The target is an anti-sigma factor antagonist from Desulfuribacillus. The site lay mostly on its helices, where a hydrophobic surface was bordered by charged side chains, and extended onto nearby loops. The binder was a 63-residue minibinder with two helices.

Target sequence: MQEKESSLTPPDLSQTKEHGMQIVSIKGKLTYGTTQEAKVRLKNLFDNSADGYIIDMADVEYIDSTGFGLLINFAKQIASIDRKMALIVTNDFIYDLFKISKFHLVFPVVKTKEEGFKVLKEQIDLPLPLRDY

Starting binder sequence: MSKIDRILLRFLIDNYIDLVKRRKELRKKKKKSKKEKKLEKKIEELIGWILDMIEDIIEEMDN

Folding the sequences together gives this model.
């Protein structure tokens, strides 16, 4: 029996490395019931030797405040080692949440992996870098 | 509290203030478009989420 749309199903996390960047892909839901396991998996996946980090959220179906907090905590970890993070967001609802909350000013939100590589390799400073705010 | 936590807390507080101001302006409108109604709901939700994140950072300061 296939379980469908359970809020308790942990999201799938996988990673690859391309062009010196660690790409972490998240599939599923980042909500109250699922975020703690995702936090543990993300901590274990983290490669502090990468030149930059891309979080691919193209397959994220749903996000709430705990999922938002997870992304912020990961951004804190990355900033603590003087590296940069970008997000791939193709879901219009999730994209709007980042824009309205102005978190797109803290880390780039892009539509494609190629755009993610570009912004990280160019080391484009955003208006609100965490280390200077 | 780390330097990064202080920066995030300041950013979250500034963002909270901005969202509360935007919510207040939308609430004053007698007639709202569909886009404005959807924006207001998203702002309401985000205000709550930002408060949760602020509380989490403050709780970490007590430990």
């Amino acid at each position: 029996m296939q379980e469908k749309e359970s809020s308790l199903t942990p999201p799938d996390l996988s990673q690859t490395k391309e062009h010196g960047m660690q790409i972490v892909s998240i599939k599923g839901k980042l909500t109250y019931g699922t975020t703690q396991e995702a936090k543990v998996r993300l901590k274990n996946l983290f490669d502090n030797s990468a030149d930059g980090y891309i979080i691919d959220m193209a397959d994220v179906e749903y996000i709430d405040s705990t999922g938002f907090g997870l992304l912020i905590n990961f951004a804190k970890q990355i900033a603590s080692i003087d590296r940069k993070m970008a997000l791939i967001v193709t879901n219009d609802f999730i994209y709007d949440l980042f824009k309205i909350s102005k978190f797109h000013l803290v880390f780039p939100v892009v539509k494609t992996k190629e755009e993610g590589f570009k912004v990280l390799k160019e080391q484009i400073d955003l208006p609100l870098p965490l280390r200077d705010y | 509290m780390s330097k990064i936590d202080r920066i995030l807390l300041r950013f979250l507080i500034d963002n909270y203030i901005d969202l509360v101001k935007r919510r207040k302006e939308l609430r004053k409108k007698k007639k709202k478009s569909k886009k404005e109604k959807k924006l207001e709901k998203k702002i309401e939700e985000l205000i709550g989420w930002i408060l949760d994140m602020i509380e989490d950072i403050i709780e970490e300061m007590d430990n």

All structures and outcomes here were computed, so experiments might tell a different story.

At the start, the binder's first helix placed Leu8 against target Ile72 and Leu12 against target Phe103, while its Asp5 and Asp18 formed salt bridges with target Lys76 and Lys102, respectively. On the second helix, binder Leu39, Lys42, Leu46, Trp49 and Met53 covered a stretch that included target Phe68, Leu97 and Ile100.

The first mutant combined Asp5 to Ser with Phe11 to Leu, and its predicted affinity was far lower than that of the starting design. The model could not place it reliably on the target. Besides the salt bridge from Asp5, the binder had relied on Phe11 to contact target Lys102, Phe103, Val106, Leu128 and Tyr133. Serine lacks the charge and leucine the broad ring, so either edit could have been responsible.

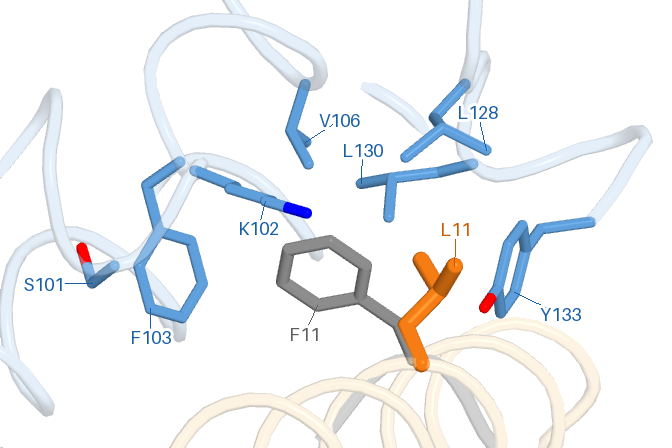
Phe11 to Leu, overlaid on the earlier pose near target Phe103, Val106 and Tyr133, with the old side chain gray, the new one orange and target residues blue. Only one of the repeated predictions is pictured each time, with dashes for its possible hydrogen bonds; a bond that most other predictions lack is treated as absent in the text.

Asn15 to Arg together with Ile50 to Phe was predicted to be beneficial, and this mutant became the best design so far. Binder Asn15 had hydrogen-bonded to the backbone of target Ser101, whereas arginine lay against target Lys102 despite their shared positive charge. Ile50 had made no consistent contact, but phenylalanine reached target Ser101 and Phe103, and binder Asp14 now met target Tyr133. The added packing may have outweighed the repulsion, though neither edit could be credited alone.

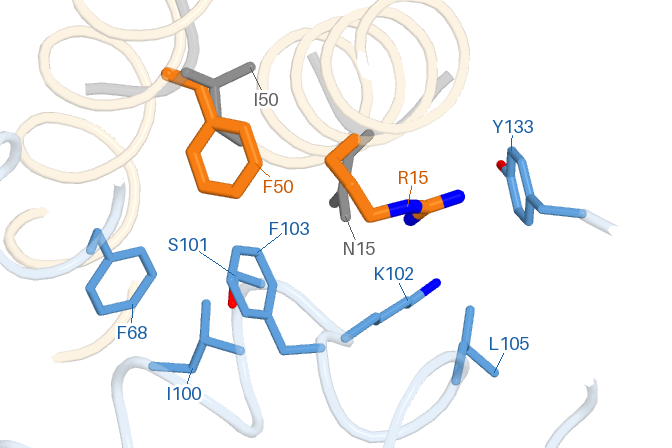
Asn15 to Arg and Ile50 to Phe, with target Ser101, Lys102 and Phe103.

Arg15 to Ala, paired with Leu39 to Met, ranked lower than the best design so far. Alanine removed the charge conflict with target Lys102 but also the packing against it, and only grazed target Ser101. Methionine kept leucine's contact with target Ile100. Elsewhere, binder Ile4 and Phe11 gained contacts and Asp14 left target Tyr133. Losing the long arginine was a plausible cause, but the methionine may have contributed.

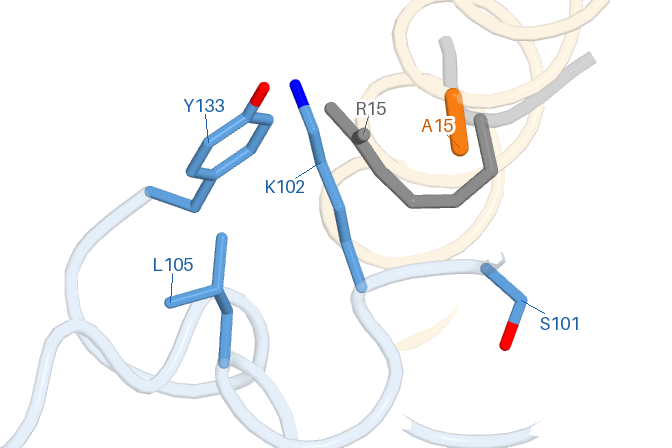
Arg15 to Ala, with target Ser101 and Lys102.

The next mutant, Leu12 to Tyr, was predicted to be strongly deleterious. In the best design so far, this leucine only brushed target Ile72, yet with tyrosine no dependable binding pose emerged. A lightly touching residue may still have little room around it, and the rigid ring and polar hydroxyl perhaps fitted poorly on this hydrophobic surface.

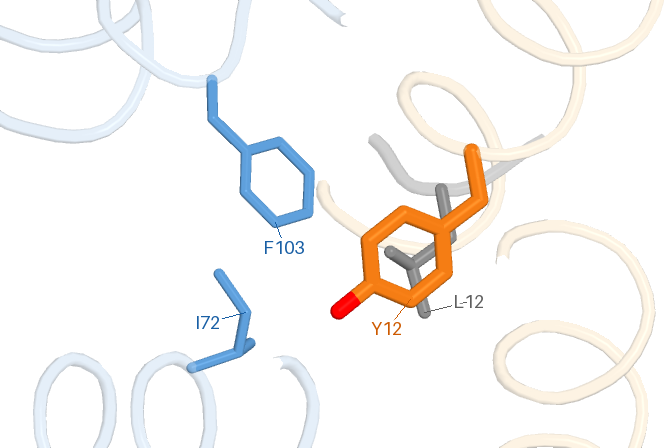
Leu12 to Tyr, with target Ile72 and Phe103.

With Asp18 to Ile, predicted affinity fell sharply. The aspartate had paired with target Lys102, and the mutant's placement was uncertain. Isoleucine cannot form a salt bridge, and it also removed a negative charge that may have eased the approach of binder Arg15 to that lysine.

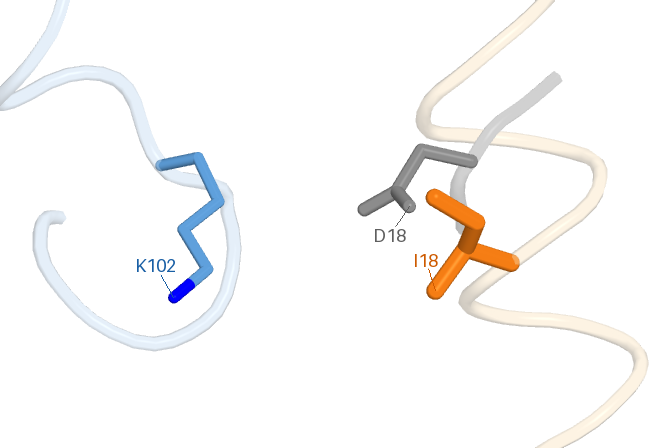
Asp18 to Ile, with target Lys102.

A mutant carrying Arg15 to Lys and Leu39 to Val ranked far lower. It had no trustworthy pose, although both edits looked conservative. Lysine kept the positive charge near target Lys102 but lacked arginine's flat guanidinium group, while valine is shorter than the leucine that had reached target Ile100 and is less suited to a helix. Their effects could not be separated.

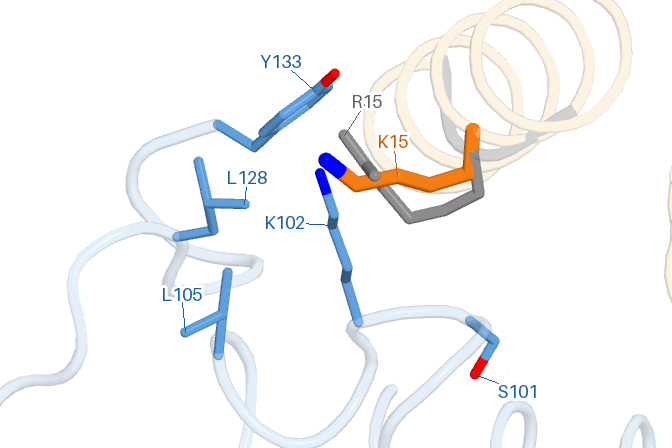
Arg15 to Lys, with target Ser101, Lys102 and Tyr133.

Glu45 to Lys with Met53 to Leu raised predicted affinity, and both edits were carried forward. Binder Glu45 had no lasting contact, whereas lysine rested against target Phe93. Leucine kept methionine's contact with target Phe68 and added target Ile72, suggesting that its branched tip suited this patch. Either edit could have supplied the gain, which came even though binder Asp18 lost its salt bridge.

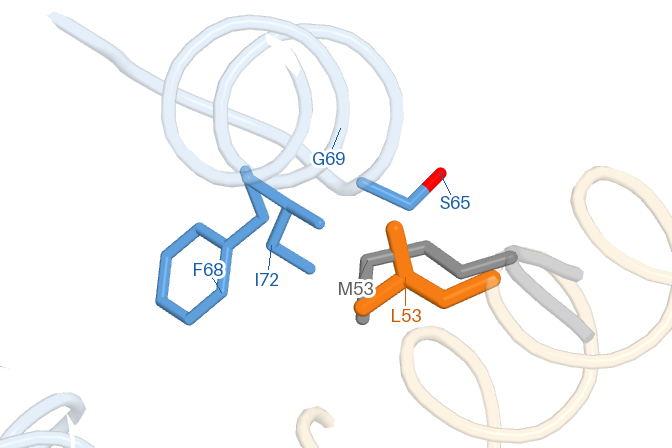
Met53 to Leu, with target Phe68 and Ile72.

Phe50 to Met was predicted to be beneficial, giving a new best design so far. The ring had touched target Ser101 and Phe103, and methionine retained only the latter. However, binder Leu12 now also met target Phe103, and the salt bridge from binder Asp18 to target Lys102 returned. A slimmer, flexible side chain may have let its neighbors settle more closely.

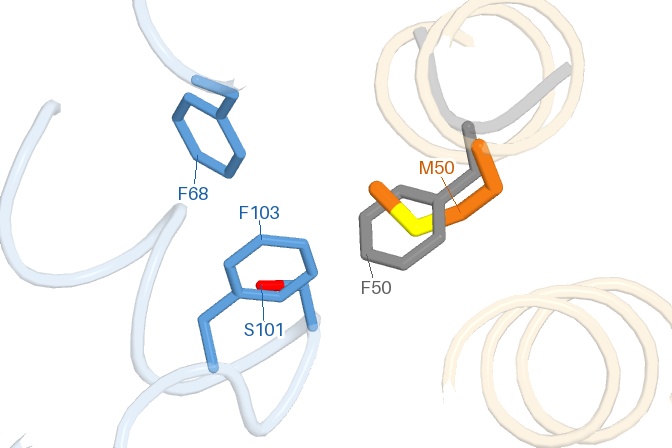
Phe50 to Met, with target Phe68, Ser101 and Phe103.

For Leu39 to Gln, predicted affinity was much lower. Leucine had sat against target Ile100, which glutamine hardly reached. The polar amide was probably a poor partner for that hydrocarbon side chain. Since this edit came alone, it showed that position 39 mattered in its own right.

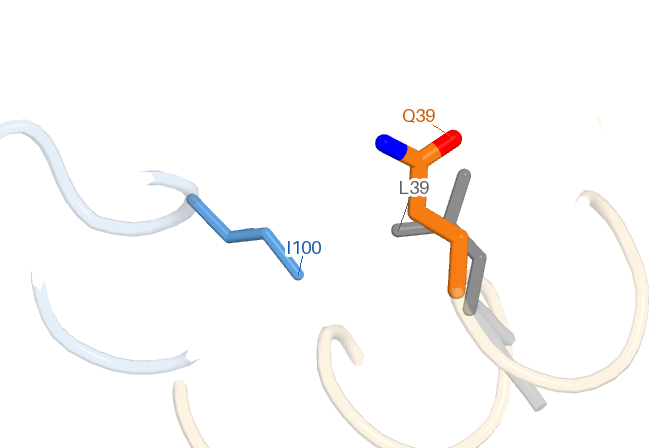
Leu39 to Gln, with target Ile100.

The Leu19 to Asp mutant ranked far below the best design so far. Leucine had made only a glancing contact with target Ile100, and aspartate made no persistent one. The losses spread further: binder Asp18 lost its salt bridge, Lys42 its packing against target Asp96, and Leu46 its contact with target Phe68. With both helices affected, Leu19 may have been helping to hold them in position.

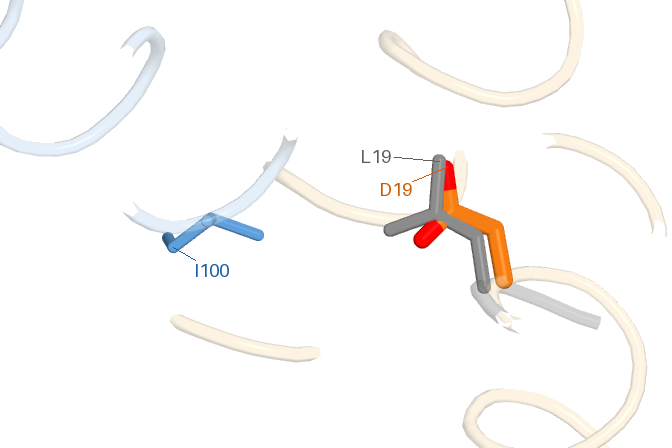
Leu19 to Asp, with target Ile100.

At the same position, Leu19 to Tyr was predicted to be highly deleterious. The model found no convincing arrangement for the complex. Leucine's faint contact with target Ile100 did not explain so large a loss, but the results with both a small acid and a large aromatic suggested a need for leucine's shape as well as its nonpolar character.

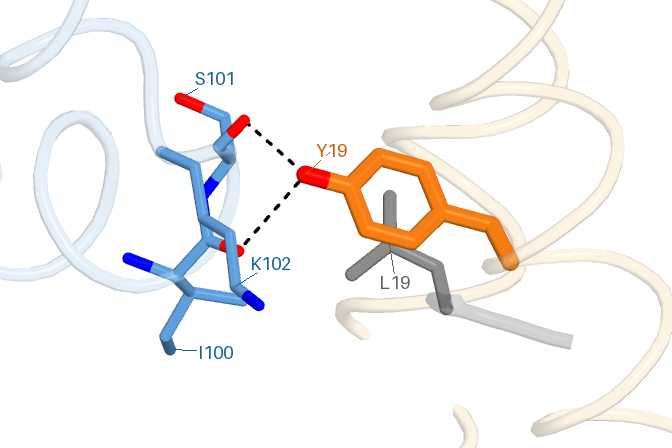
Leu19 to Tyr, with target Ile100, Ser101 and Lys102.

Arg10 to Lys ranked higher, and the edit was kept. Arginine had both leaned on target Tyr133 and hydrogen-bonded to its backbone, while lysine preserved only the packing. The contacts therefore did not account for the improvement, though they showed that this hydrogen bond was dispensable in the model.

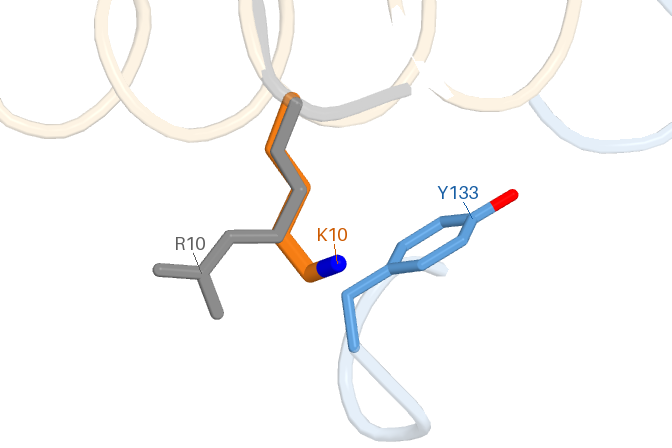
Arg10 to Lys, with target Tyr133.

Trp49 to Asp brought a steep drop in predicted affinity. The binder's tryptophan had spanned target Asp64, Ser65, Phe68 and Leu97, and the mutant could not be positioned with any certainty. Aspartate offered little surface to cover this patch and would have put a negative charge near target Asp64.

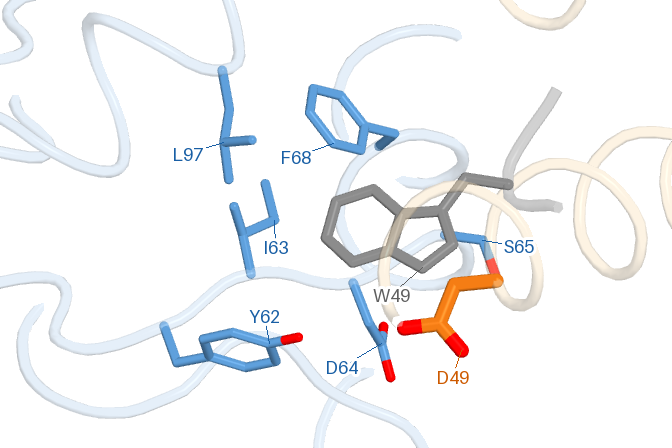
Trp49 to Asp, with target Asp64, Ser65, Phe68 and Leu97.

Combining Leu19 to His with Trp49 to Asp was predicted to be severely deleterious, with no reliable pose. The edits replaced both the leucine that skimmed target Ile100 and the tryptophan over target Phe68 and Leu97. Because the aspartate had caused a large loss by itself, this mutant revealed little about histidine except that it offered no rescue.

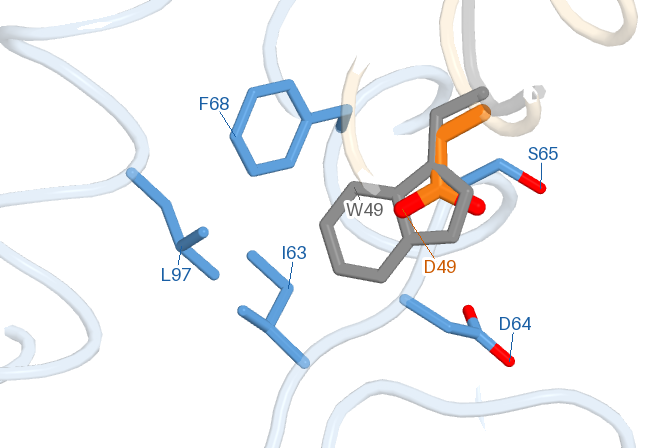
Trp49 to Asp, overlaid on the earlier pose beside target Asp64, Phe68 and Leu97.

The mutant with Arg15 to Asp ranked much lower. Arginine had lain against target Lys102, so an opposite charge might have seemed a better match, but the model gave no credible complex. Together with the alanine and lysine mutants, each of which carried a second edit, this suggested that arginine's reach and shape counted for more than charge pairing.

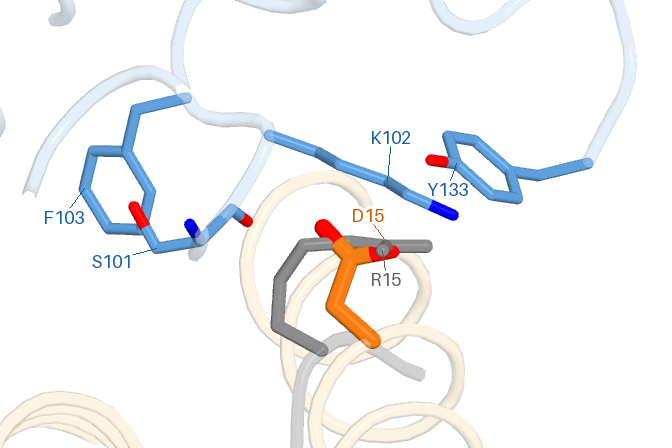
Arg15 to Asp, overlaid on the earlier pose beside target Ser101 and Lys102.

When Asp18 to Ser was joined by Leu53 to Val, predicted affinity was far lower. Serine gave up the salt bridge to target Lys102. Valine only skimmed target Ser65, Phe68, Gly69 and Ile72, where leucine had sat firmly against Phe68 and Ile72. Binder Ile4 gained a contact with target Ser80, but binder Arg22 lost its hydrogen bond to the backbone of target Ile100, and binder Leu46 left Phe68. Either shorter side chain could have loosened the interface.

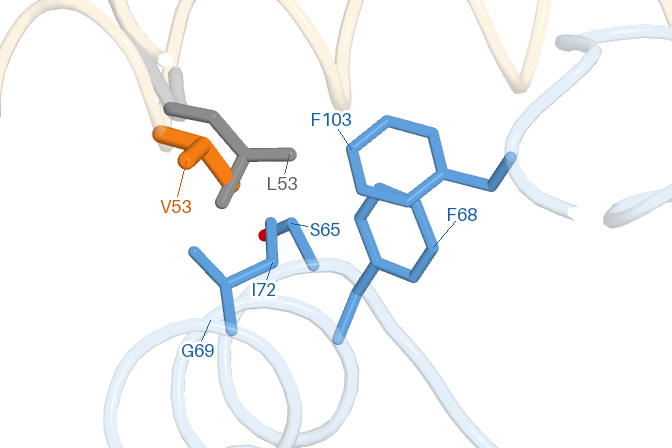
Leu53 to Val, with target Ser65, Phe68, Gly69 and Ile72.

Trp49 to Lys was predicted to be strongly deleterious. The mutant had no well-defined pose, even though lysine could in principle pair with target Asp64. With either charge faring so poorly, the likely cause was the loss of tryptophan's broad ring over target Phe68 and Leu97.

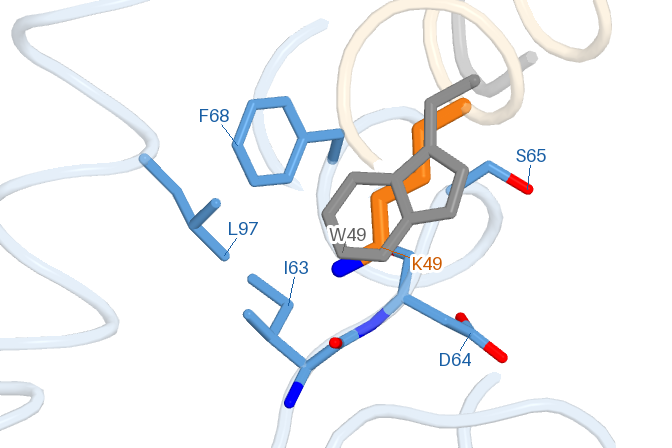
Trp49 to Lys, overlaid on the earlier pose beside target Asp64, Phe68 and Leu97.

The best design overall carried Arg10 to Lys, Asn15 to Arg, Glu45 to Lys, Ile50 to Met (by way of Phe) and Met53 to Leu. It ranked far higher than the start, and its interface was predicted with confidence. Binder Asp52 hydrogen-bonded to target Ser65 and binder Glu60 paired with target Lys76, while the contact between binder Lys45 and target Phe93 had not persisted.

Final binder sequence: MSKIDRILLKFLIDRYIDLVKRRKELRKKKKKSKKEKKLEKKIEKLIGWMLDLIEDIIEEMDN

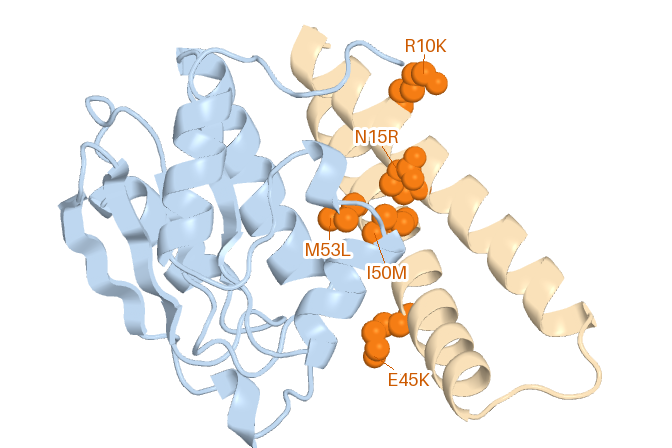
The final complex, with the target pale blue, the binder pale orange and side chains that differ from the start as orange spheres.

For this target, the predictions favored well-fitted hydrophobic side chains on the binder: Trp49 over target Phe68 and Leu97, Leu39 against target Ile100, and Leu12 and a flexible Met50 beside target Phe103. They also favored keeping Leu19, despite its light contact. Phe11 near target Phe103 and Val106, and Leu53 against target Phe68 and Ile72, belonged to this surface too, though they were only edited in combination.

Around the edge, the predictions favored binder Asp18 and the long Arg15 beside target Lys102, and lysine over arginine at binder position 10 against target Tyr133. Salt bridges from binder Asp5 to target Lys76 and from binder Lys42 to target Asp96 remained in the final model, without being tested alone. The predictions argued against a charge at binder position 49, a polar amide at 39, tyrosine at 12 or 19, aspartate at 15 or 19, and giving up the acid at 18.